The target is phage tail assembly chaperone G from Bacillales, or possibly one domain of it: MENSIKITLRIKGENKTFINDFVSARVFKNALSLNKHFSEGRDLGDVTTFEKMVEFICMAFDHKFTVEDVWDGLSAAQIQTEPVRIFNEALSLGGLAVKTPPEEGGNEPGE

The starting binder is an antibody Fv with heavy and light chains: VH: QVQLQESGPGLVKPSETLSLTCTVSGSILNWFNWHWVRQPPGKGLEGLGVITNDGNAYYNSALMSRVTISKDNSKSQVSLKMSSLTAADTAVYYCARSFVLNELDVWGQGTTVTVSS VL: DIQMTQSPSSLSASLGDRVTISCSASQGINKLLNWYQQKPDGTVKLLIYYASTLKSGVPSRFSGSGSGTDYTLTISSLQPEDIATYYCQQGQILPATFGGGTKLEIK

Backbone model:
Amino acid sequence: MENSIKITLRIKGENKTFINDFVSARVFKNALSLNKHFSEGRDLGDVTTFEKMVEFICMAFDHKFTVEDVWDGLSAAQIQTEPVRIFNEALSLGGLAVKTPPEEGGNEPGE
Amino acid sequence: QVQLQESGPGLVKPSETLSLTCTVSGSILNWFNWHWVRQPPGKGLEGLGVITNDGNAYYNSALMSRVTISKDNSKSQVSLKMSSLTAADTAVYYCARSFVLNELDVWGQGTTVTVSS
Amino acid sequence: DIQMTQSPSSLSASLGDRVTISCSASQGINKLLNWYQQKPDGTVKLLIYYASTLKSGVPSRFSGSGSGTDYTLTISSLQPEDIATYYCQQGQILPATFGGGTKLEIK
């Protein structure tokens, strides 16, 4: 799905996948607006930073789950990667922050 | 607060491999992209490449055969290796971080590398 | 890689002058254009990101504008502490690439 994002949360011992198959301009706008909160040299070392990311995730999936569902449903390792993955996907669907296109050549490790 | 510190040898010989380390404090490595940027004496800033939050690396096309960027989450370090050094690689080397719009919001102090016999 | 062309390469101006620096990309970069100040001691700092967003703590005499391929940094009234070299950088397509820089001097 070209215009979709998804997340898998563990709820009551089972993995449940949620899909937003129409990522709205409002989700894109909110991702853009939150960028300044995480940029400008800001420290991500407190729980408030993670709370803003979890709130964004809930909004991006139309509140199909609660913030508590995210805190309980992502592992300690997943909270380190899933919020930024979803932010990147929302912005990328709006044409921002494109990585190297395939036709420009491949990335190759040095040596 | 967020701090980046480059470290490595100041003097290296031609044909050898440069190894630099950027030690990161106050930042979650997997939320950000990590860049290496250099500046030869009297010249401008030149991006060498970046390792993105998901672990993929993207390199300056003119240098990509000689450059490798990696990260080590357990040590909170980002590394640069550059092979086949010449005098043209003499420069100040910076590490820098960016978020999802690729603005380099935190820079290290830079470390000077001289390539000489 | 996206090529960034910055002009002028150097500029001499008087205190209080309005200073304009131009940056052009080889293709559209969707306002993913950032500006940096490098002081003579080598310290590099972000000034403006996303073409026109001023980083907190940067004086309001700095502003940025542009879209597509063409972008501008403006200093409305030059101050002594603005002696530096200024760089633009695109963030649309990795790896990041920089303009050639503009060395700003006070007459």

The site includes a helical face bearing target Asn35, Phe38, Phe50, Val84 and Phe87, with Glu40 to Leu44 on one side and a loop from Gly95 onward on the other. Antibody residues are numbered sequentially along each chain. All structures and effects on binding here are computed estimates, not measurements. Each mutant is built on and compared with the best design so far, the incumbent.

Suppose we introduce heavy p.Tyr58Arg and light p.Pro95Leu. What happens to binding? Predicted binding falls sharply. In CDR-H2, heavy Tyr58 lies against target Lys99, Thr100 and Asn107. Arginine finds a salt bridge to target Glu103, but heavy Asp54 loses its own to target Lys99. Light position 95 makes no lasting contact either way, though losing proline could loosen CDR-L3, so either mutation may be responsible.

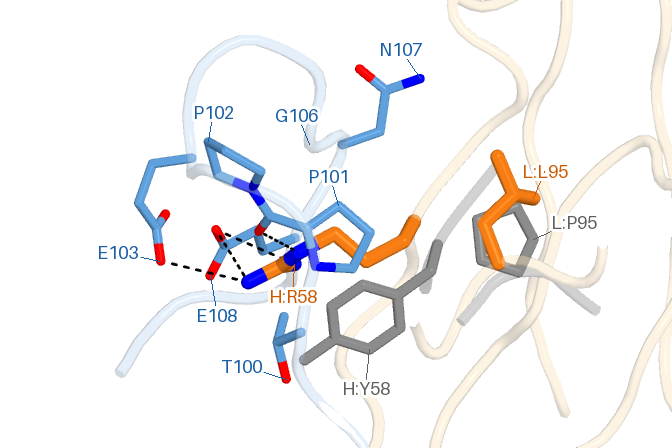
The heavy p.Tyr58Arg, light p.Pro95Leu mutant near target Thr100, Pro101 and Glu103, with old side chains gray, new ones orange and target residues blue. In every panel, a dashed line is a polar contact in that particular model; the text goes by what most predictions agree on, which may be fewer bonds.

What would you anticipate from light p.Leu32Pro with light p.Ser56Val? A predicted decline. Proline in CDR-L1 keeps leucine's contact with target Leu96 but drops Ala97. Valine in CDR-L2 keeps the backbone hydrogen bond to target Glu40 but has no hydroxyl for the side-chain bond. Both losses could matter.

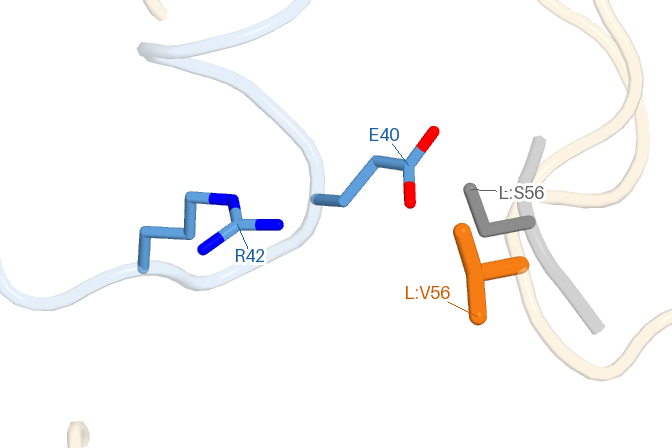
Light p.Ser56Val beside target Glu40 and Arg42.

Does light p.Leu32Pro with light p.Leu54Tyr improve recognition? No, modelled recognition worsens. Proline now has no stable contact with the target, and light position 54 only grazes it as either residue. Proline is common to this decline and the previous one, which makes it suspect, but it is never tested alone.

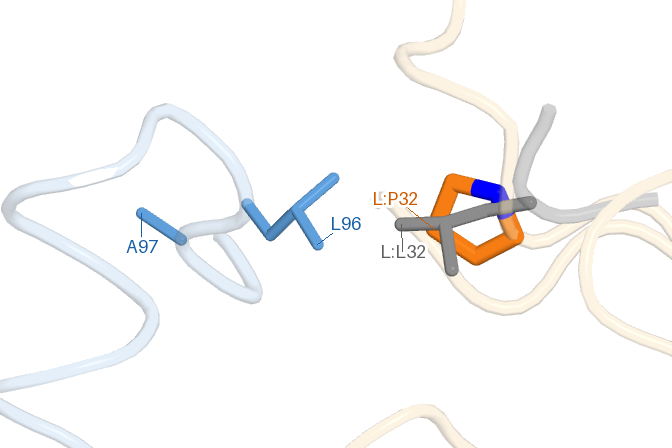
Light p.Leu32Pro beside target Leu96 and Ala97.

Is heavy p.Gly26Gln worth synthesizing for tighter binding? Likely yes: predicted binding improves, and this becomes the incumbent. The glycine in CDR-H1 only brushes target Asp43 and Leu44, and glutamine only brushes Asp43. Elsewhere, heavy Leu101 gains contact with target Leu91, but the contacts offer no clear explanation.

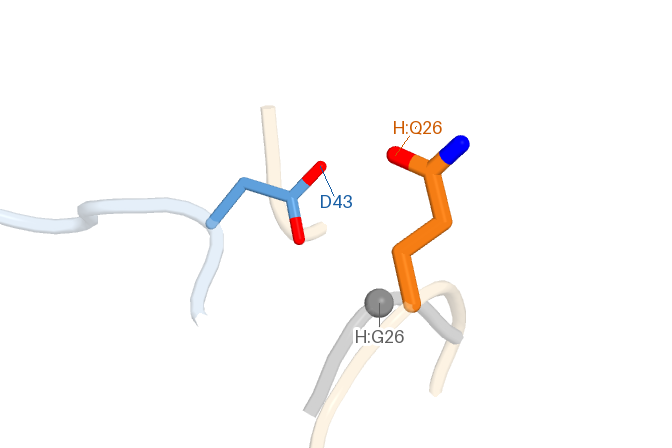
Heavy p.Gly26Gln near target Asp43.

What happens on introducing heavy p.Trp31Tyr and heavy p.Glu103Gln? Predicted binding drops steeply. In the incumbent, heavy Trp31 of CDR-H1 sits in a largely hydrophobic patch formed by target Thr49, Phe50, Met53, Pro83 and Val84. Heavy Glu103 of CDR-H3 hydrogen-bonds to target Asn35 and Ser39. The mutant cannot be placed reliably on the target, so there are no new contacts to interpret.

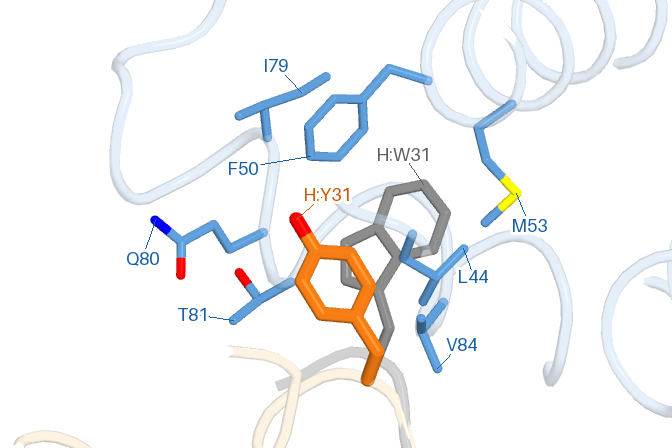
Heavy p.Trp31Tyr with target Phe50, Met53, Gln80 and Val84.

What outcome would you expect from heavy p.Tyr58Leu with heavy p.Val100Ile? A large predicted decline. Heavy position 58 trades target Lys99 for Glu108, an unpromising partner for leucine, and the heavy Asp54 salt bridge goes again. In CDR-H3, isoleucine keeps target Phe87 and Leu91 but exchanges Asn88 for Asn35. The two effects cannot be separated.

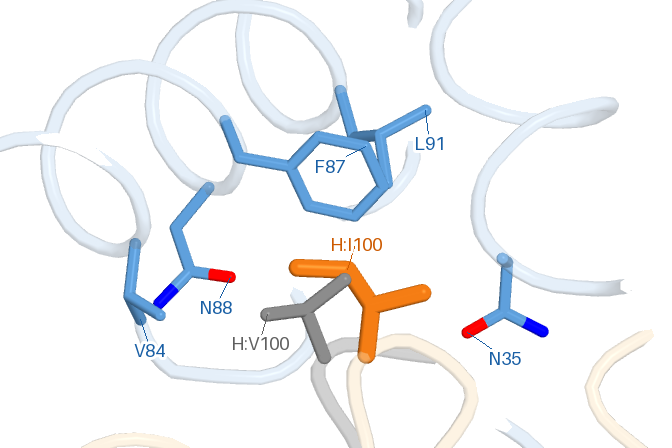
Heavy p.Val100Ile among target Asn35, Phe87, Asn88 and Leu91.

Do heavy p.Gln26Gly and light p.Gln92Arg confer better recognition? No, it is predicted to worsen. The first mutation undoes the earlier gain, which may be reason enough. In CDR-L3, arginine preserves the backbone pairing with target Val98 but loses glutamine's hydrogen bond to the backbone of target Gly95.

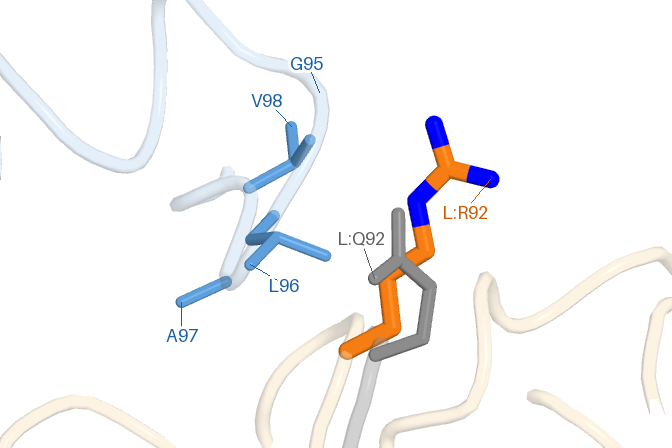
Light p.Gln92Arg along target Gly95 to Val98.

Is the mutant with heavy p.Asn30Leu and heavy p.Arg97Leu worth making? No, it is expected to bind worse. Heavy position 30 stays at the fringe, near target Gln80. Heavy Arg97, at the base of CDR-H3, rests on target Gly41 and hydrogen-bonds to the backbone of Arg42. Leucine is shorter, has no side-chain donor and loses both, making it the likelier cause.

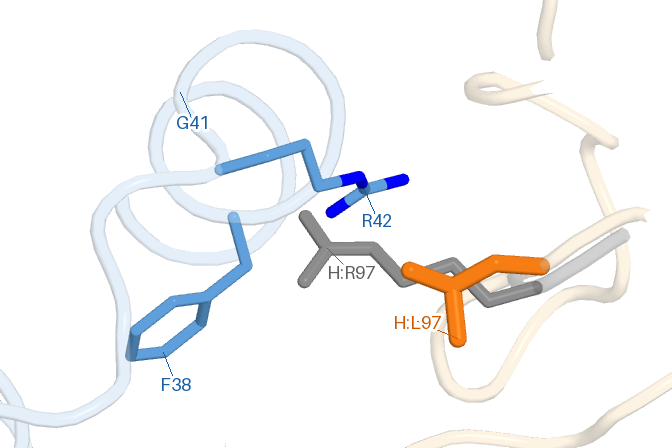
Heavy p.Arg97Leu near target Phe38, Gly41 and Arg42.

Suppose we introduce heavy p.Asp105Gly. How does binding respond? Predicted binding increases, giving a new incumbent. The CDR-H3 aspartate hydrogen-bonds to the backbone of target Glu40 and Gly41, whereas glycine hardly reaches the target. Removing a negative charge beside target Glu40 may outweigh those bonds. CDR-H1 also resettles, with heavy Phe32 moving from target Leu44 to Phe38.

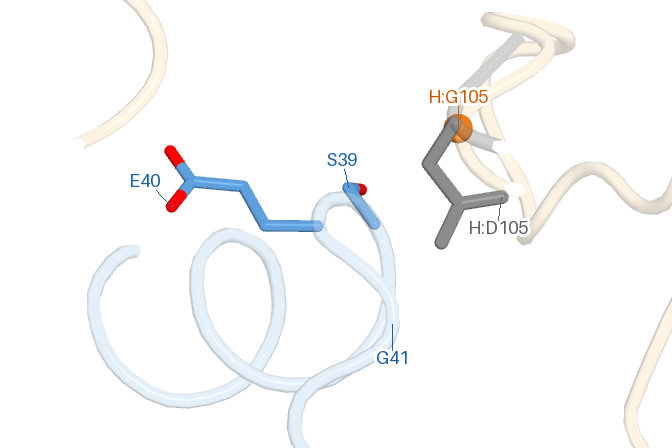
Heavy p.Asp105Gly beside target Ser39, Glu40 and Gly41.

What would you anticipate from heavy p.Ala57Ser with heavy p.Phe99Thr? Essentially no predicted change, so the incumbent stays. Heavy position 57 remains marginal. In CDR-H3, threonine gives up phenylalanine's contacts with target Asn35 and Phe87, keeps Phe38 and adds Ser39. New contacts from heavy Val2 to target Gly41 may compensate for the lost ring.

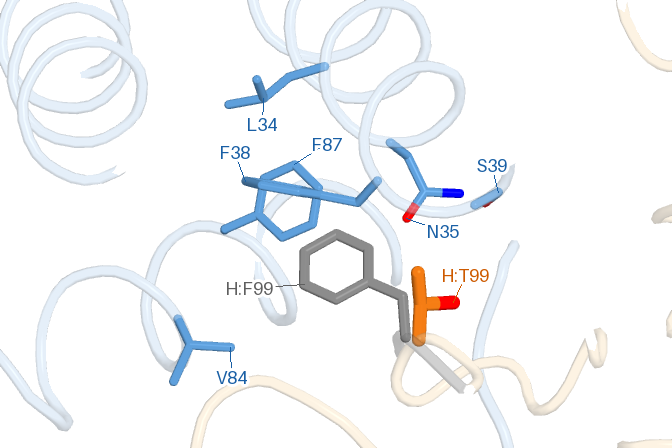
Heavy p.Phe99Thr near target Asn35, Phe38, Ser39 and Phe87.

Does heavy p.Trp31Tyr alone improve recognition? No, modelled recognition is far worse. Tyrosine occupies most of the same patch and keeps the hydrogen bond to the backbone of target Ile79. It loses target Phe38 and the bond to the backbone of Gln80. The smaller ring may fit less well in this background, though these losses seem modest for such a drop.

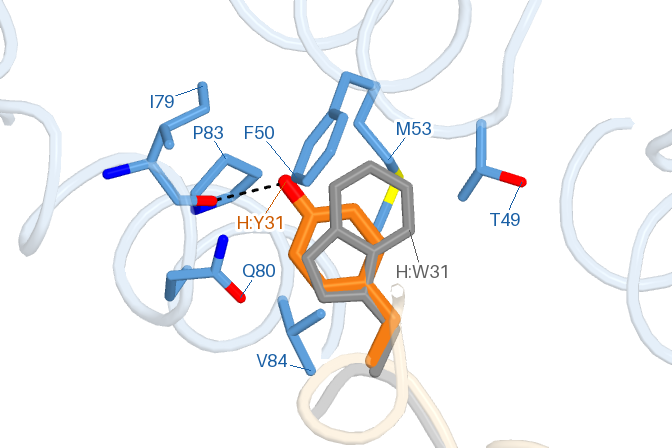
Heavy p.Trp31Tyr among target Phe50, Met53, Ile79 and Gln80.

Is heavy p.Trp31Tyr with heavy p.Glu103Gln worth synthesizing on the present incumbent? Likely yes: predicted binding improves, and both mutations are carried forward. Tyrosine makes the same contacts as in the previous mutant, so the difference traces to glutamine. It hydrogen-bonds to target Asn35 and Ser39, where glutamate here reaches only Ser39, and heavy Ser27 and Ile28 now engage target Asp46. An amide can both donate and accept hydrogen bonds, which may suit these neutral partners. Yet the same pair fared very badly with heavy Asp105 present, so the benefit appears to depend on heavy Gly105.

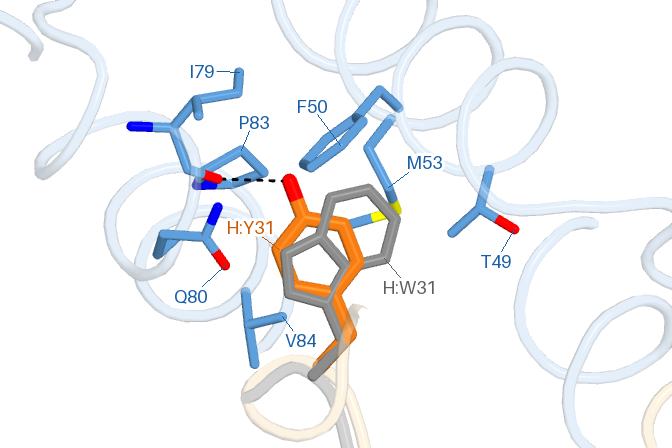
Heavy p.Trp31Tyr against target Thr49, Phe50, Pro83 and Val84.

What happens if we introduce heavy p.Leu101Phe? Predicted binding decreases greatly. This CDR-H3 leucine nestles against target Asn35, Leu91 and Leu96. Phenylalanine keeps these and adds Val98, but heavy Gln103 loses its bond to target Asn35, and light Asn30 its bond to target Gly95. The bulkier ring probably displaces its neighbours.

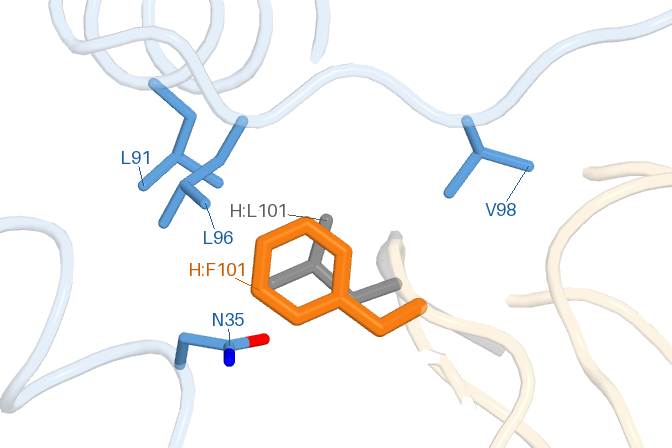
Heavy p.Leu101Phe among target Asn35, Leu91, Leu96 and Val98.

What outcome would you expect from heavy p.Phe32Asp? A severe predicted decline. The CDR-H1 ring lies against target Phe38, while aspartate only skims Leu44, and heavy Ser27 and Ile28 let go of target Asp46. A carboxylate is presumably unwelcome on a hydrophobic surface bordered by acidic residues.

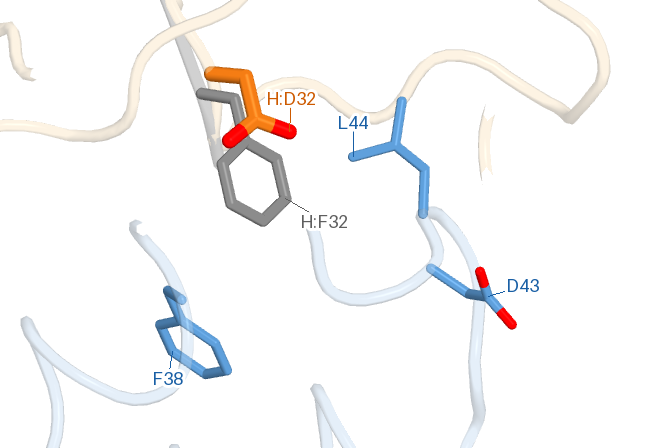
Heavy p.Phe32Asp near target Phe38, Asp43 and Leu44.

Does light p.Ser56Thr confer better recognition? No, predicted recognition is about the same, and serine stays. Both residues hydrogen-bond to target Glu40 through backbone and side chain. Threonine retains the hydroxyl, and its extra methyl seems to matter little.

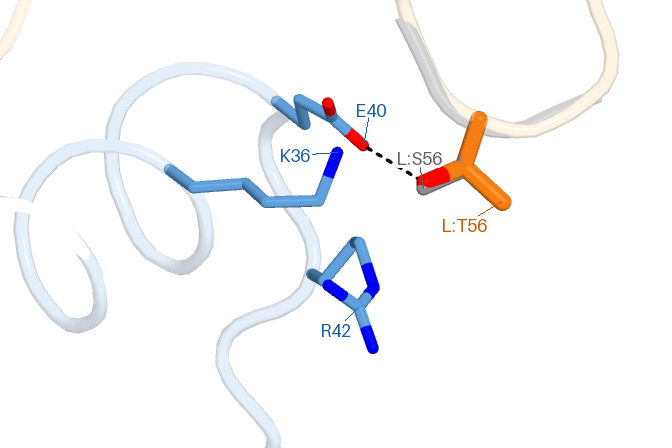
Light p.Ser56Thr beside target Lys36, Glu40 and Arg42.

Is heavy p.Tyr58Gly with light p.Ile93Thr worth making? No, it is expected to bind worse. Glycine gives up tyrosine's packing against target Thr100 and Pro101, while threonine in CDR-L3 firms up a faint contact with target Lys99. The missing ring is the likelier cause: every mutant lacking it declines, although each carries a second mutation.

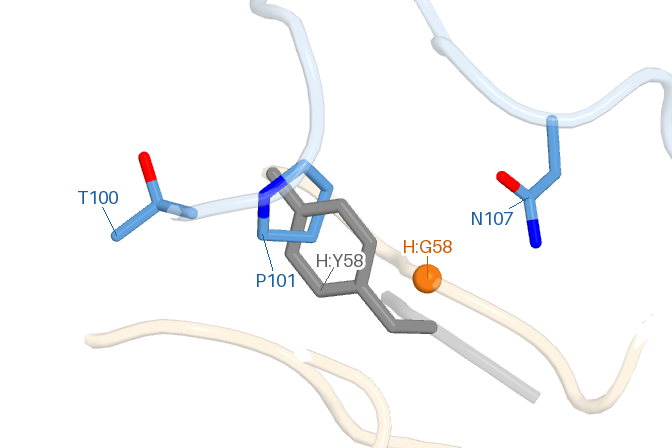
Heavy p.Tyr58Gly near target Thr100, Pro101 and Asn107.

Suppose we introduce heavy p.Leu101His. What happens to binding? Predicted binding falls a long way. Histidine abandons target Asn35, Leu91 and Leu96 and merely brushes Ala97. The binder shifts, and heavy Ile28 loses target Asp46 and Phe50. Taken with the phenylalanine result, this suggests the pocket prefers a branched aliphatic side chain to a ring.

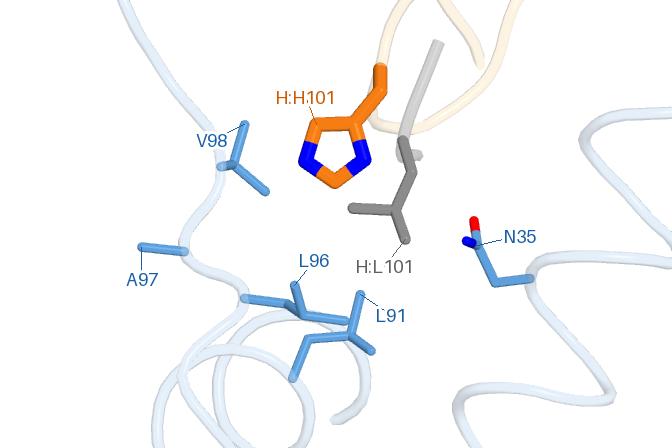
Heavy p.Leu101His near target Asn35, Leu91, Leu96 and Ala97.

The best design overall carries heavy p.Gly26Gln, p.Trp31Tyr, p.Glu103Gln and p.Asp105Gly with the original light chain. It is predicted to bind far better than the start, with a confidently modelled interface: VH: QVQLQESGPGLVKPSETLSLTCTVSQSILNYFNWHWVRQPPGKGLEGLGVITNDGNAYYNSALMSRVTISKDNSKSQVSLKMSSLTAADTAVYYCARSFVLNQLGVWGQGTTVTVSS VL: DIQMTQSPSSLSASLGDRVTISCSASQGINKLLNWYQQKPDGTVKLLIYYASTLKSGVPSRFSGSGSGTDYTLTISSLQPEDIATYYCQQGQILPATFGGGTKLEIK

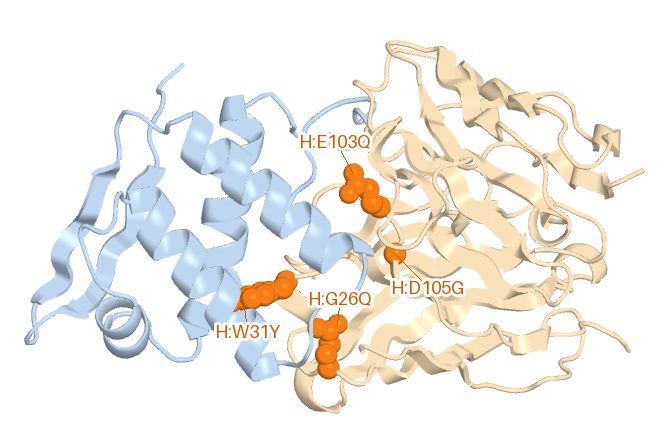
The final complex, with the target pale blue, the binder pale orange and the changed side chains as orange spheres.

On the target's helical face, the predictions favor hydrophobic coverage: an aromatic at heavy 31 against target Phe50, Met53 and Val84, heavy Phe32 against target Phe38, and heavy Leu101 between target Leu91 and Leu96. Heavy Phe99 appears more replaceable. Along the target's loop they lean toward keeping heavy Tyr58, light Leu32 and light Gln92, on the weaker evidence of paired mutations.

Around target Asn35 to Asp43, the predictions favor hydrogen-bonding partners without negative charge: heavy Gln103, heavy Arg97 and a small hydroxyl side chain at light 56, with glycine at heavy 105. Glutamine at heavy 26 helps for unclear reasons. They disfavor acids at heavy 32 and 105, rings at heavy 101 and probably proline at light 32. Tyrosine at heavy 31 is favored only alongside both heavy Gln103 and heavy Gly105, so those positions are best judged together.